Q: A phenylalanine on a helix of the target, an SIS domain-containing protein from Lactobacillaceae, lies amid the binding site of a 92-residue minibinder. These are the sequences.

Target: MISNAENVLFFGIGTSGILAQYGARQFSNFGVNSVYNIDLFYPLPQKIHNDTNQIAIMLSVSGETPEIVNRAISLKAEGFHVISITNNNYSTLAKVSELNFSYNIKPEIIKETLNITTQIPVIFILESLARNAKD

Starting binder: SEEELEELLEELEEMEEKAEEIVEEAEEGDDDLDGLDEDDVEILLRFLGLFMEVYRRRIKRAFNGKPTNVSMDFNLTYKVLRILFRYLIRQQ

Co-folded model of the target and the binder:
């Protein structure tokens, strides 16, 4: 049961990093130990105990952000339950995750470089998860 | 229950078709509020409520029960949100 986790880690870069902080706060409001990692240069956390249920929630719109994908693979090898939130369900991150939530929204990109695609779906998913974390 | 979720999914599919028609007609005009009446607004609100309830339940089942990927299509939902917000502003 993923929802019985003792600890939840959140990972994201840029706007997804801000949303990772939001997710961590929401889980904390419901009594779940949670942290977010805004600096991917820090050492990878290790599983504390053999029977500890630890969850990593990975946020990446494309699901191809190298630092996030590499962190997910490493965490999975360490025995973490890796959950991802991505725009699509066919990305590398979605494929390596134990559980993926995808929201399939059309990209809005200005001048071929500025991505202004709404992240309202990520907020919806994070709030839905947080409200059910201890159920 | 699974039966309740299946019933909600069927209703969501019906309301999604109606909501899509309303949004498409609005987008074909220069003003996406063009021709929007109170009956249309009620349909959009019902669609949004069903969408949120269905996916809140699917996320809960995937997270609390057996992990099952959840793929949702937020395109129509986001358009509906924007139309409803602009409608409310126009009513001011």
């Amino acid at each position: 049961m993923i929802s019985n986790a003792e600890n939840v880690l959140f990972f994201g870069i840029g706007t997804s990093g801000i949303l990772a902080q939001y997710g961590a706060r929401q889980f904390s409001n419901f009594g779940v130990n949670s942290v977010y990692n805004i600096d991917l240069f820090y050492p990878l956390p290790q599983k504390i105990h053999n029977d500890t249920n630890q969850i990593a929630i990975m946020l990446s719109v494309s699901g191809e952000t190298p630092e996030i994908v590499n962190r997910a693979i490493s965490l999975k090898a360490e025995g973490f339950h890796v959950i991802s939130i991505t725009n699509n369900n066919y990305s590398t991150l979605a494929k390596v995750s134990e559980l993926n939530f995808s929201y399939n929204i059309k990209p809005e990109i200005i001048k071929e470089t500025l991505n202004i695609t709404t992240q309202i779906p990520v907020i919806f998913i994070l709030e839905s998860l947080a409200r059910n974390a201890k159920d | 229950s699974e039966e309740e979720l299946e019933e909600l999914l069927e209703e969501l599919e019906e309301m999604e078709e109606k909501a899509e028609e309303i949004v498409e007609e609005a987008e074909e005009g220069d003003d996406d509020l063009d021709g929007l009446d109170e009956d249309d607004v009620e349909i959009l609100l019902r669609f949004l409520g069903l969408f949120m309830e269905v996916y809140r339940r699917r996320i809960k089942r995937a997270f609390n029960g057996k992990p099952t990927n959840v793929s949702m299509d937020f395109n129509l939902t986001y358009k509906v949100l924007r139309i409803l917000f602009r409608y409310l502003i126009r009513q001011q």

How do they meet?

A: That residue is target F124. The binder's second and third helices cover it and its neighbours, while a binder strand pairs with the target strand around S102. All structures and binding changes here are computed, and none is confirmed by measurement. Mutations are in the binder, the residues they contact are the target's, and each mutant is compared with the parent, the best design so far.

Q: A62 touches target L99 and F101, F63 sits among I2, I55, I83 and L129, and N75 hydrogen-bonds to the N104 and K106 backbone. Do A62E, F63W and N75V improve, impair or maintain binding?

A: They likely impair it greatly, and no reliable pose emerges. Glutamate may suit that greasy spot poorly, but no mutation is isolated.

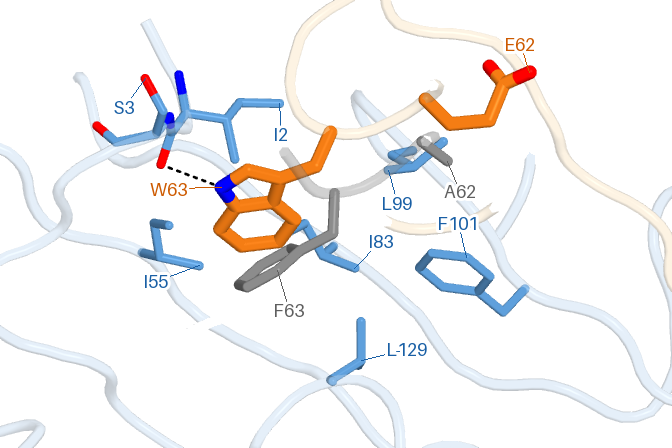
F63W and A62E near target I2, I55, L99, F101 and L129, with old side chains gray, new ones orange and target residues blue. Only one of the repeated predictions is pictured each time, with dashes for its possible hydrogen bonds; some don't hold up in repeat predictions, and the text doesn't count them.

Q: N69 bonds to target N100, F74 covers Y103, P121 and F124, and R82 has no steady partner. Is N69S, F74S, R82D a stronger binder?

A: No, it is predicted to be far weaker. S69 keeps its bond and D82 stays unengaged. S74 touches I105 but leaves P121 and F124, so lost hydrophobic cover is the likeliest cause.

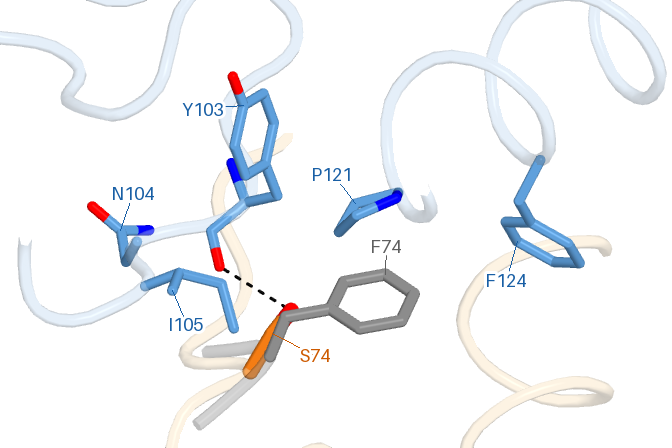
F74S with target Y103, I105, P121 and F124.

Q: R56 grazes target F124, S128 and N132, P67 touches I2 and L99, and Y78 lies on I105, T118 and I120. What do R56M, P67E and Y78V do?

A: They leave predicted binding about unchanged. M56 meets S128, E67 only skims L99 and V78 retains T118, suggesting some slack at these positions.

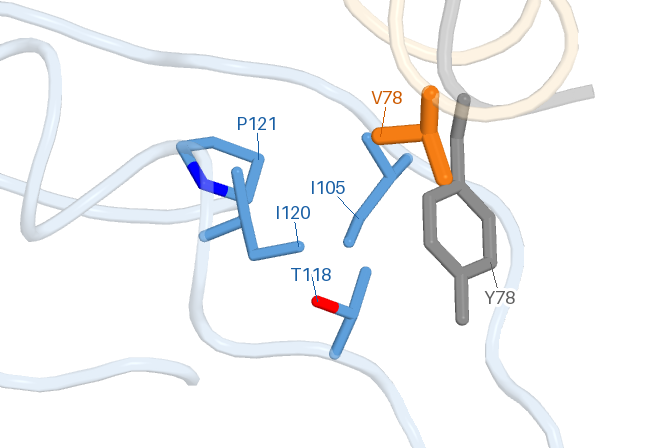
Y78V with target I105, T118 and I120.

Q: N64 hydrogen-bonds to target S3, D73 brushes Y103 and N104, and R56 is loosely engaged. Do R56Q, N64K and D73F weaken or strengthen binding?

A: Neither; the prediction is steady. Q56 reaches F124, F73 meets N104 and K64 forms a salt bridge with D135. Exposed charge pairs often add little because water competes.

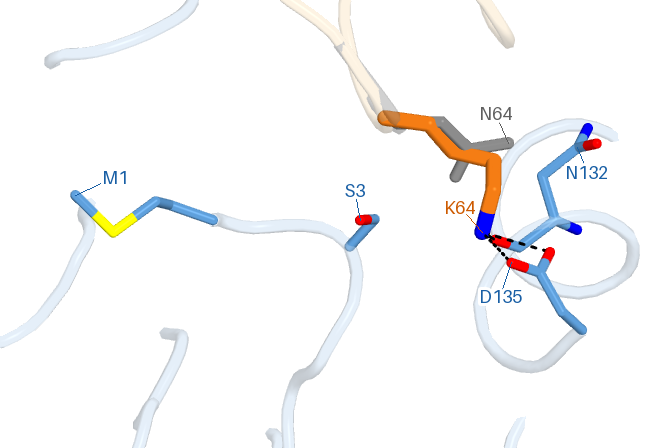
N64K with target S3, N132 and D135.

Q: Y55 touches target F124, while V70 rests on F101 and pairs with the N100 and S102 backbone. Is Y55F with V70A better, worse or equivalent?

A: Far worse, as modelled. Both keep their contacts and F55 adds I125, so local contacts explain little. Alanine's lower strand propensity may matter.

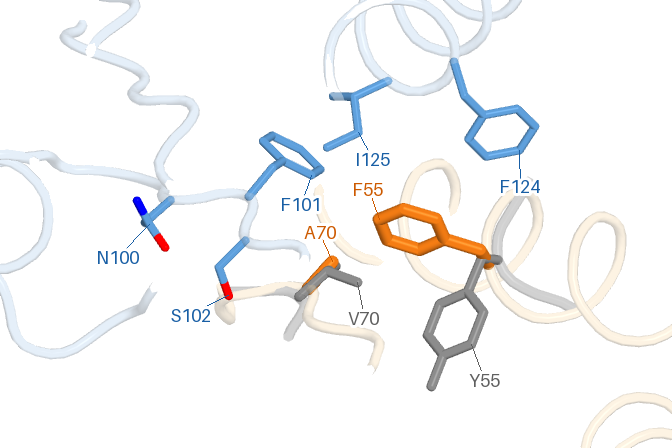
V70A and Y55F with target F101, S102, F124 and I125.

Q: S71 hydrogen-bonds to target S102 and N104, M72 lies on Y103, F124 and I125, and R56 grazes F124. How would you estimate R56Y, S71P and M72Q?

A: They likely impair binding severely, and the complex has no dependable pose. Proline may disrupt the strand, while glutamine brings polarity to a hydrophobic patch.

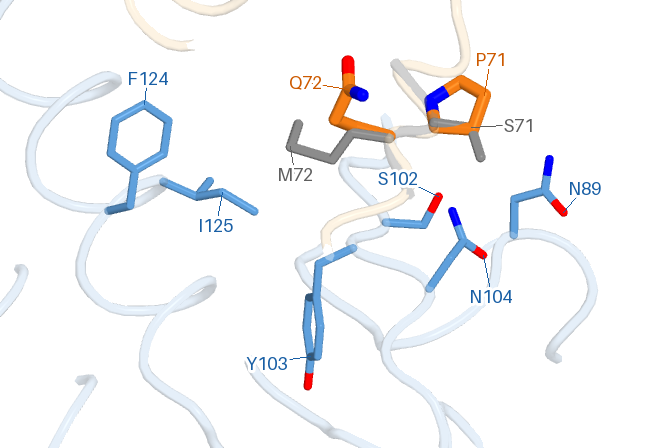
M72Q and S71P with target S102, N104, F124 and I125.

Q: I59 contacts target F101, I125, S128 and L129, and A62 touches L99 and F101. Does I59L with A62L bind more strongly?

A: No, much more weakly by prediction. L62 keeps its partners, but L59 trades I125 and L129 for N132, and binder F63 loses I55 and I83. The reshaped side chains may prevent the helix from seating.

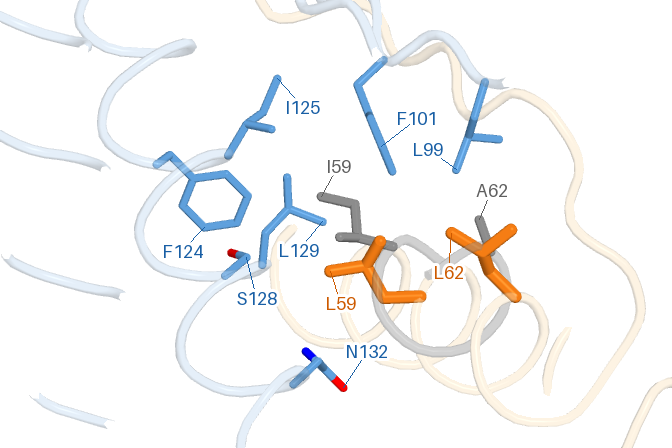
I59L and A62L with target L99, F101, I125 and L129.

Q: V70 rests on target F101, and D73 skims Y103 and N104. What is the effect of V70N and D73Y?

A: Predicted binding falls sharply, with no trustworthy pose. Since an aromatic at 73 is tolerated in the D73F mutant, suspicion falls on polar N70.

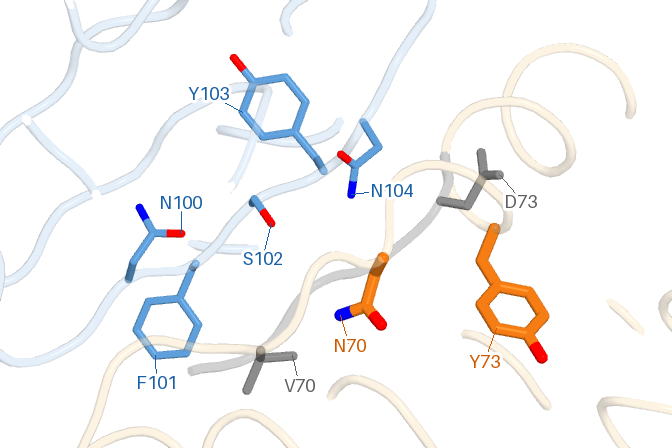
V70N and D73Y, laid onto the parent's pose, with target N100, F101, Y103 and N104.

Q: F63 occupies the target pocket by I55 and I83, and M72 covers F124 and I125. Do F63M and M72Q strengthen or weaken binding?

A: They are predicted to weaken it greatly. M63 touches I2, F101 and L129 but misses I55 and I83. Q72 keeps only backbone bonds, so two hydrophobic anchors probably loosen together.

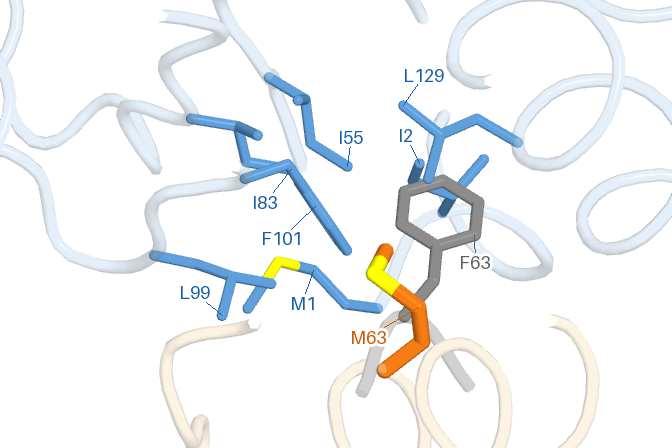
F63M with target I2, I55, I83, F101 and L129.

Q: Again F63 is in that pocket, while N64 bonds to target S3, and S71 to S102 and N104. How do F63L, N64S and S71A rate?

A: Equivalent, as computed. L63 holds I2, L129 and N132, and the side-chain hydrogen bonds at 64 and 71 vanish. They appear dispensable, and a ring at 63 seems optional.

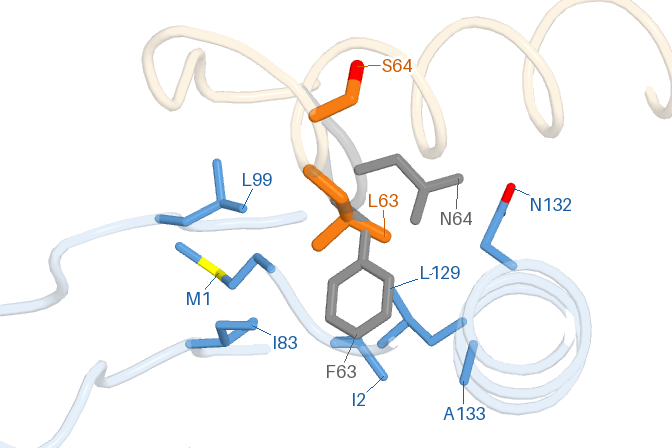
F63L and N64S with target I2, L129 and N132.

Q: D73 brushes target Y103 and N104, while N75 bonds to the N104 and K106 backbone and touches I105. What is your estimate for D73E and N75Q?

A: They likely maintain binding. E73 meets N104 and Q75 keeps the K106 bond, so these similar polar groups seem adequate.

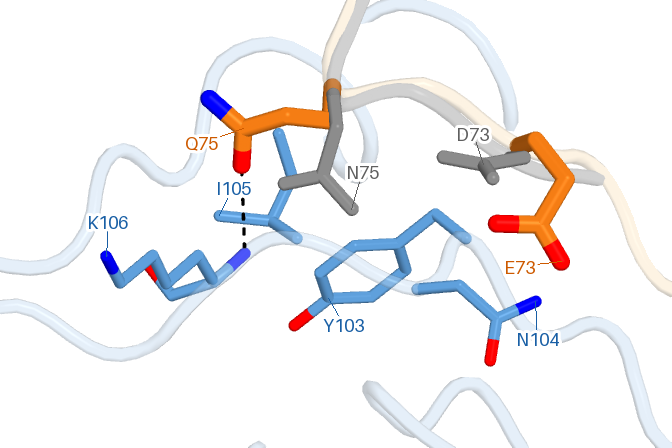
N75Q and D73E with target N104, I105 and K106.

Q: N69 bonds to target N100, D73 skims N104, and Y78 covers I105, T118 and I120. Is N69H, D73N, Y78E stronger?

A: No, far weaker in the prediction. H69 keeps the bond and adds L99, and N73 changes little. E78 abandons its packing and approaches target E108, so charge repulsion plausibly contributes.

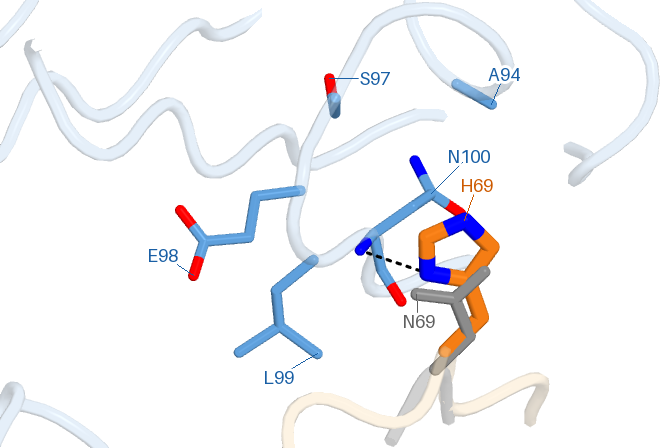
N69H with target E98, L99 and N100.

Q: Along the strand, N69 meets target N100, V70 meets F101, and S71 bonds to S102 and N104. What do N69Q, V70E and S71Y do?

A: They greatly impair modelled binding. Q69 and Y71 reach N89 and the backbone pairing survives, but E70 places a charge against F101, probably at a cost in lost hydration.

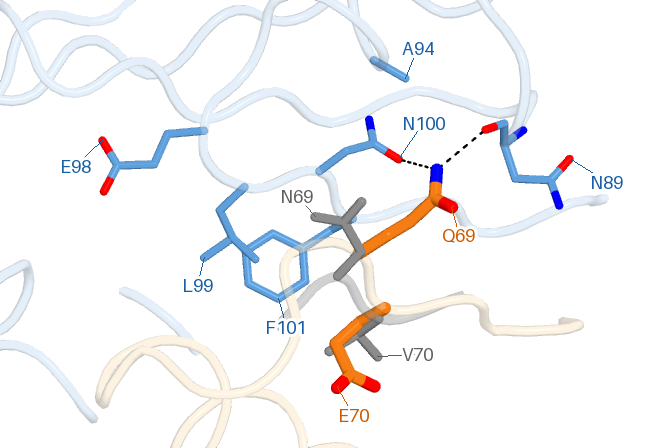
N69Q and V70E with target N89, N100 and F101.

Q: P67 touches target I2 and L99, M72 covers Y103, F124 and I125, and Y78 lies on I105, T118 and I120. Do P67R, M72L and Y78F weaken or strengthen binding?

A: They weaken it, by prediction. R67 pairs with E98 and F78 adds P121, but L72 packs only against F124. Branched leucine may fit less well than flexible methionine.

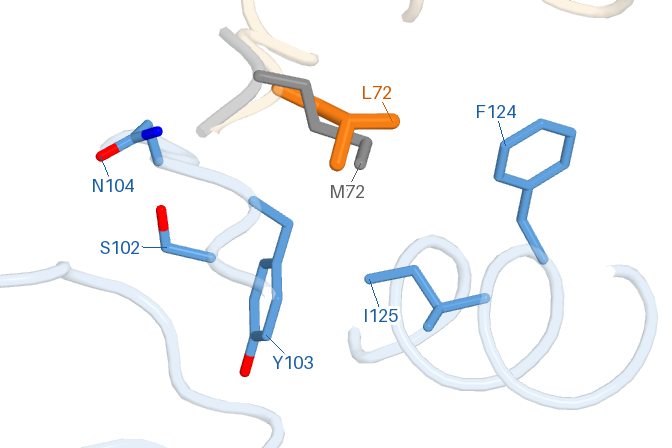
M72L with target Y103, F124 and I125.

Q: A62 touches target L99 and F101, Y78 lies by I105, and R82 is unengaged. Are A62G, Y78M and R82K better, worse or equivalent?

A: Much worse, as computed. M78 keeps T118 and I120, and K82 stays unengaged. G62 hardly reaches L99, and glycine may also destabilize the helix.

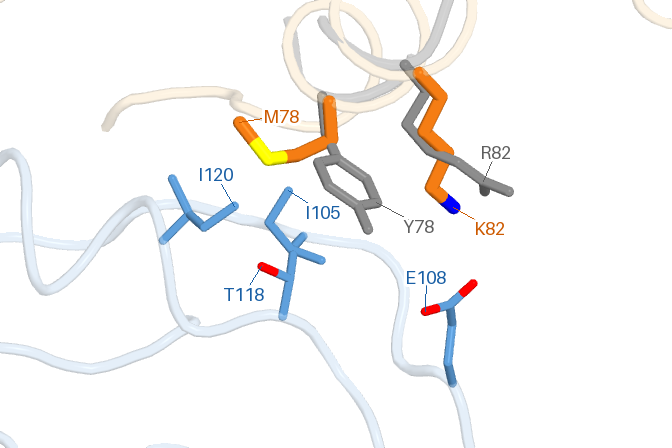
Y78M and R82K with target I105, E108, T118 and I120.

Q: F63 sits among target I55, I83 and L129, P67 touches I2 and L99, and T68 grazes L99. Do F63W, P67A and T68N improve, impair or maintain binding?

A: They likely improve it, and this mutant becomes the parent. A67 lets go and N68 still grazes L99, while W63 reaches F27 and I57. Fuller pocket filling may explain the gain, which would point to A62E or N75V in the earlier F63W mutant's decline.

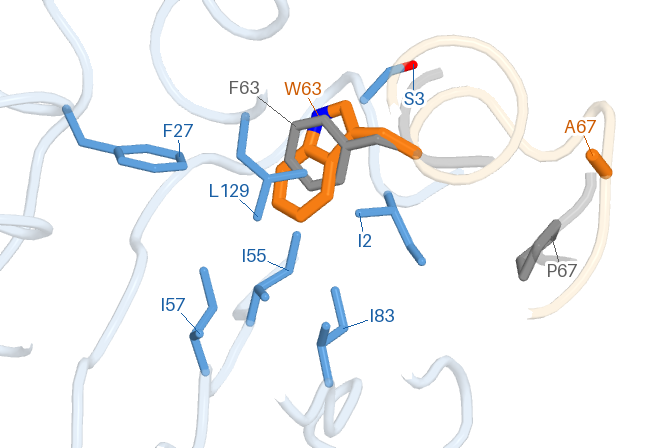
F63W and P67A with target F27, I55, I57, I83 and L129.

Q: In this parent, A62 touches target L99 and F101, N64 skims M1 and S3, and S71 bonds to S102 and N104. Is A62I, N64F, S71T stronger?

A: No, it is predicted to be far weaker and cannot be placed reliably. Crowding at 62 would fit the other enlargements there, though it remains unproven.

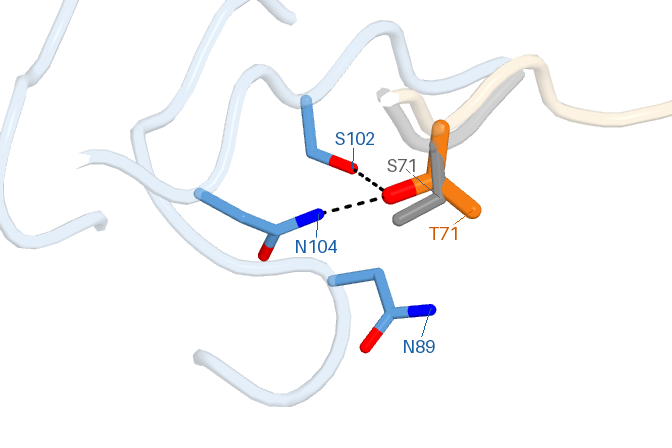
S71T with target N89, S102 and N104.

Q: S71 bonds to target S102 and N104, while F74 covers P121 and F124 and pairs with the Y103 backbone. What do S71V and F74W do?

A: They enhance predicted binding, and both enter the parent. V71 trades hydrogen bonds for contact with N89, and W74 adds packing against Y103, I105 and I120. The broader ring and valine's strand preference may both help.

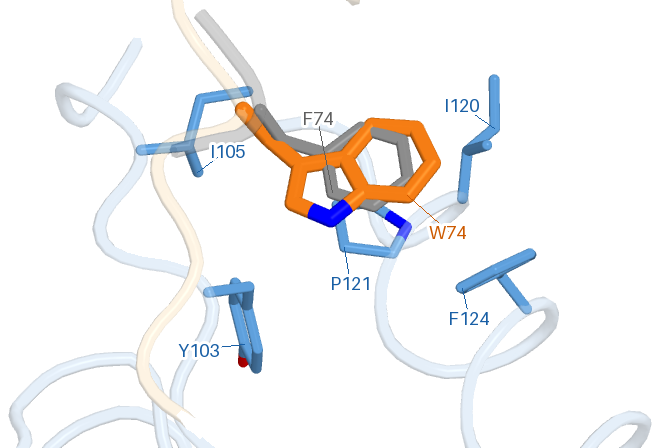
F74W with target Y103, I105, I120, P121 and F124.

Q: I59 now contacts target F101, F124, S128 and L129, A62 touches L99 and F101, and M72 covers F124 and I125. Do I59V, A62L and M72E weaken or strengthen binding?

A: They weaken it greatly in the model. L62 keeps its partners, V59 touches only F101 and N132, and E72 retains just backbone bonds. Uncovering the hydrophobic centre is a likely cause.

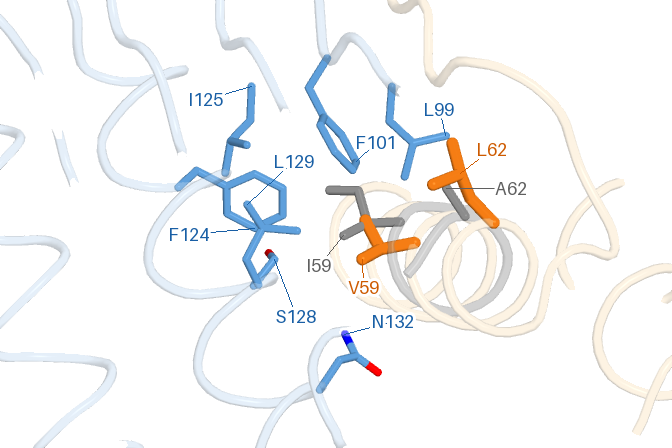
I59V and A62L with target L99, F101, F124 and L129.

Q: Which design is best overall?

A: The one carrying F63W, P67A, T68N, S71V and F74W, which is predicted to bind better than the start, with a confidently modelled interface.

Final binder: SEEELEELLEELEEMEEKAEEIVEEAEEGDDDLDGLDEDDVEILLRFLGLFMEVYRRRIKRAWNGKANNVVMDWNLTYKVLRILFRYLIRQQ

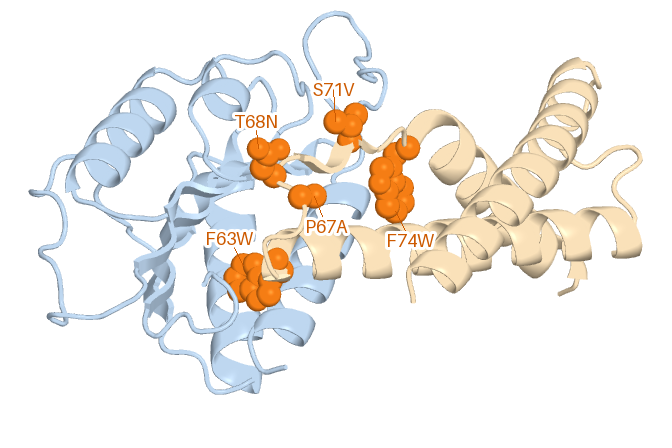
The final complex, with the target pale blue, the binder pale orange and side chains that differ from the start as orange spheres.

Q: What does this target want from a binder?

A: The predictions favor large hydrophobic side chains at both ends of a paired strand: binder W63 in the target pocket by F27, I55, I83 and L129, and binder W74 over target I120, P121 and F124. Between them they favor binder I59, a small A62, V70 and M72, covering target F101, F124 and I125, with backbone bonds to target N100 through N104. Binder Y78 extends the hydrophobic cover, while 56, 64, 67 and 73 accept varied side chains.

They disfavor polar residues at binder 70 and 72, serine at 74, bulk or glycine at 62, proline in the strand and an acid near target E108. Because the mutations come in groups, each of these preferences is an inference.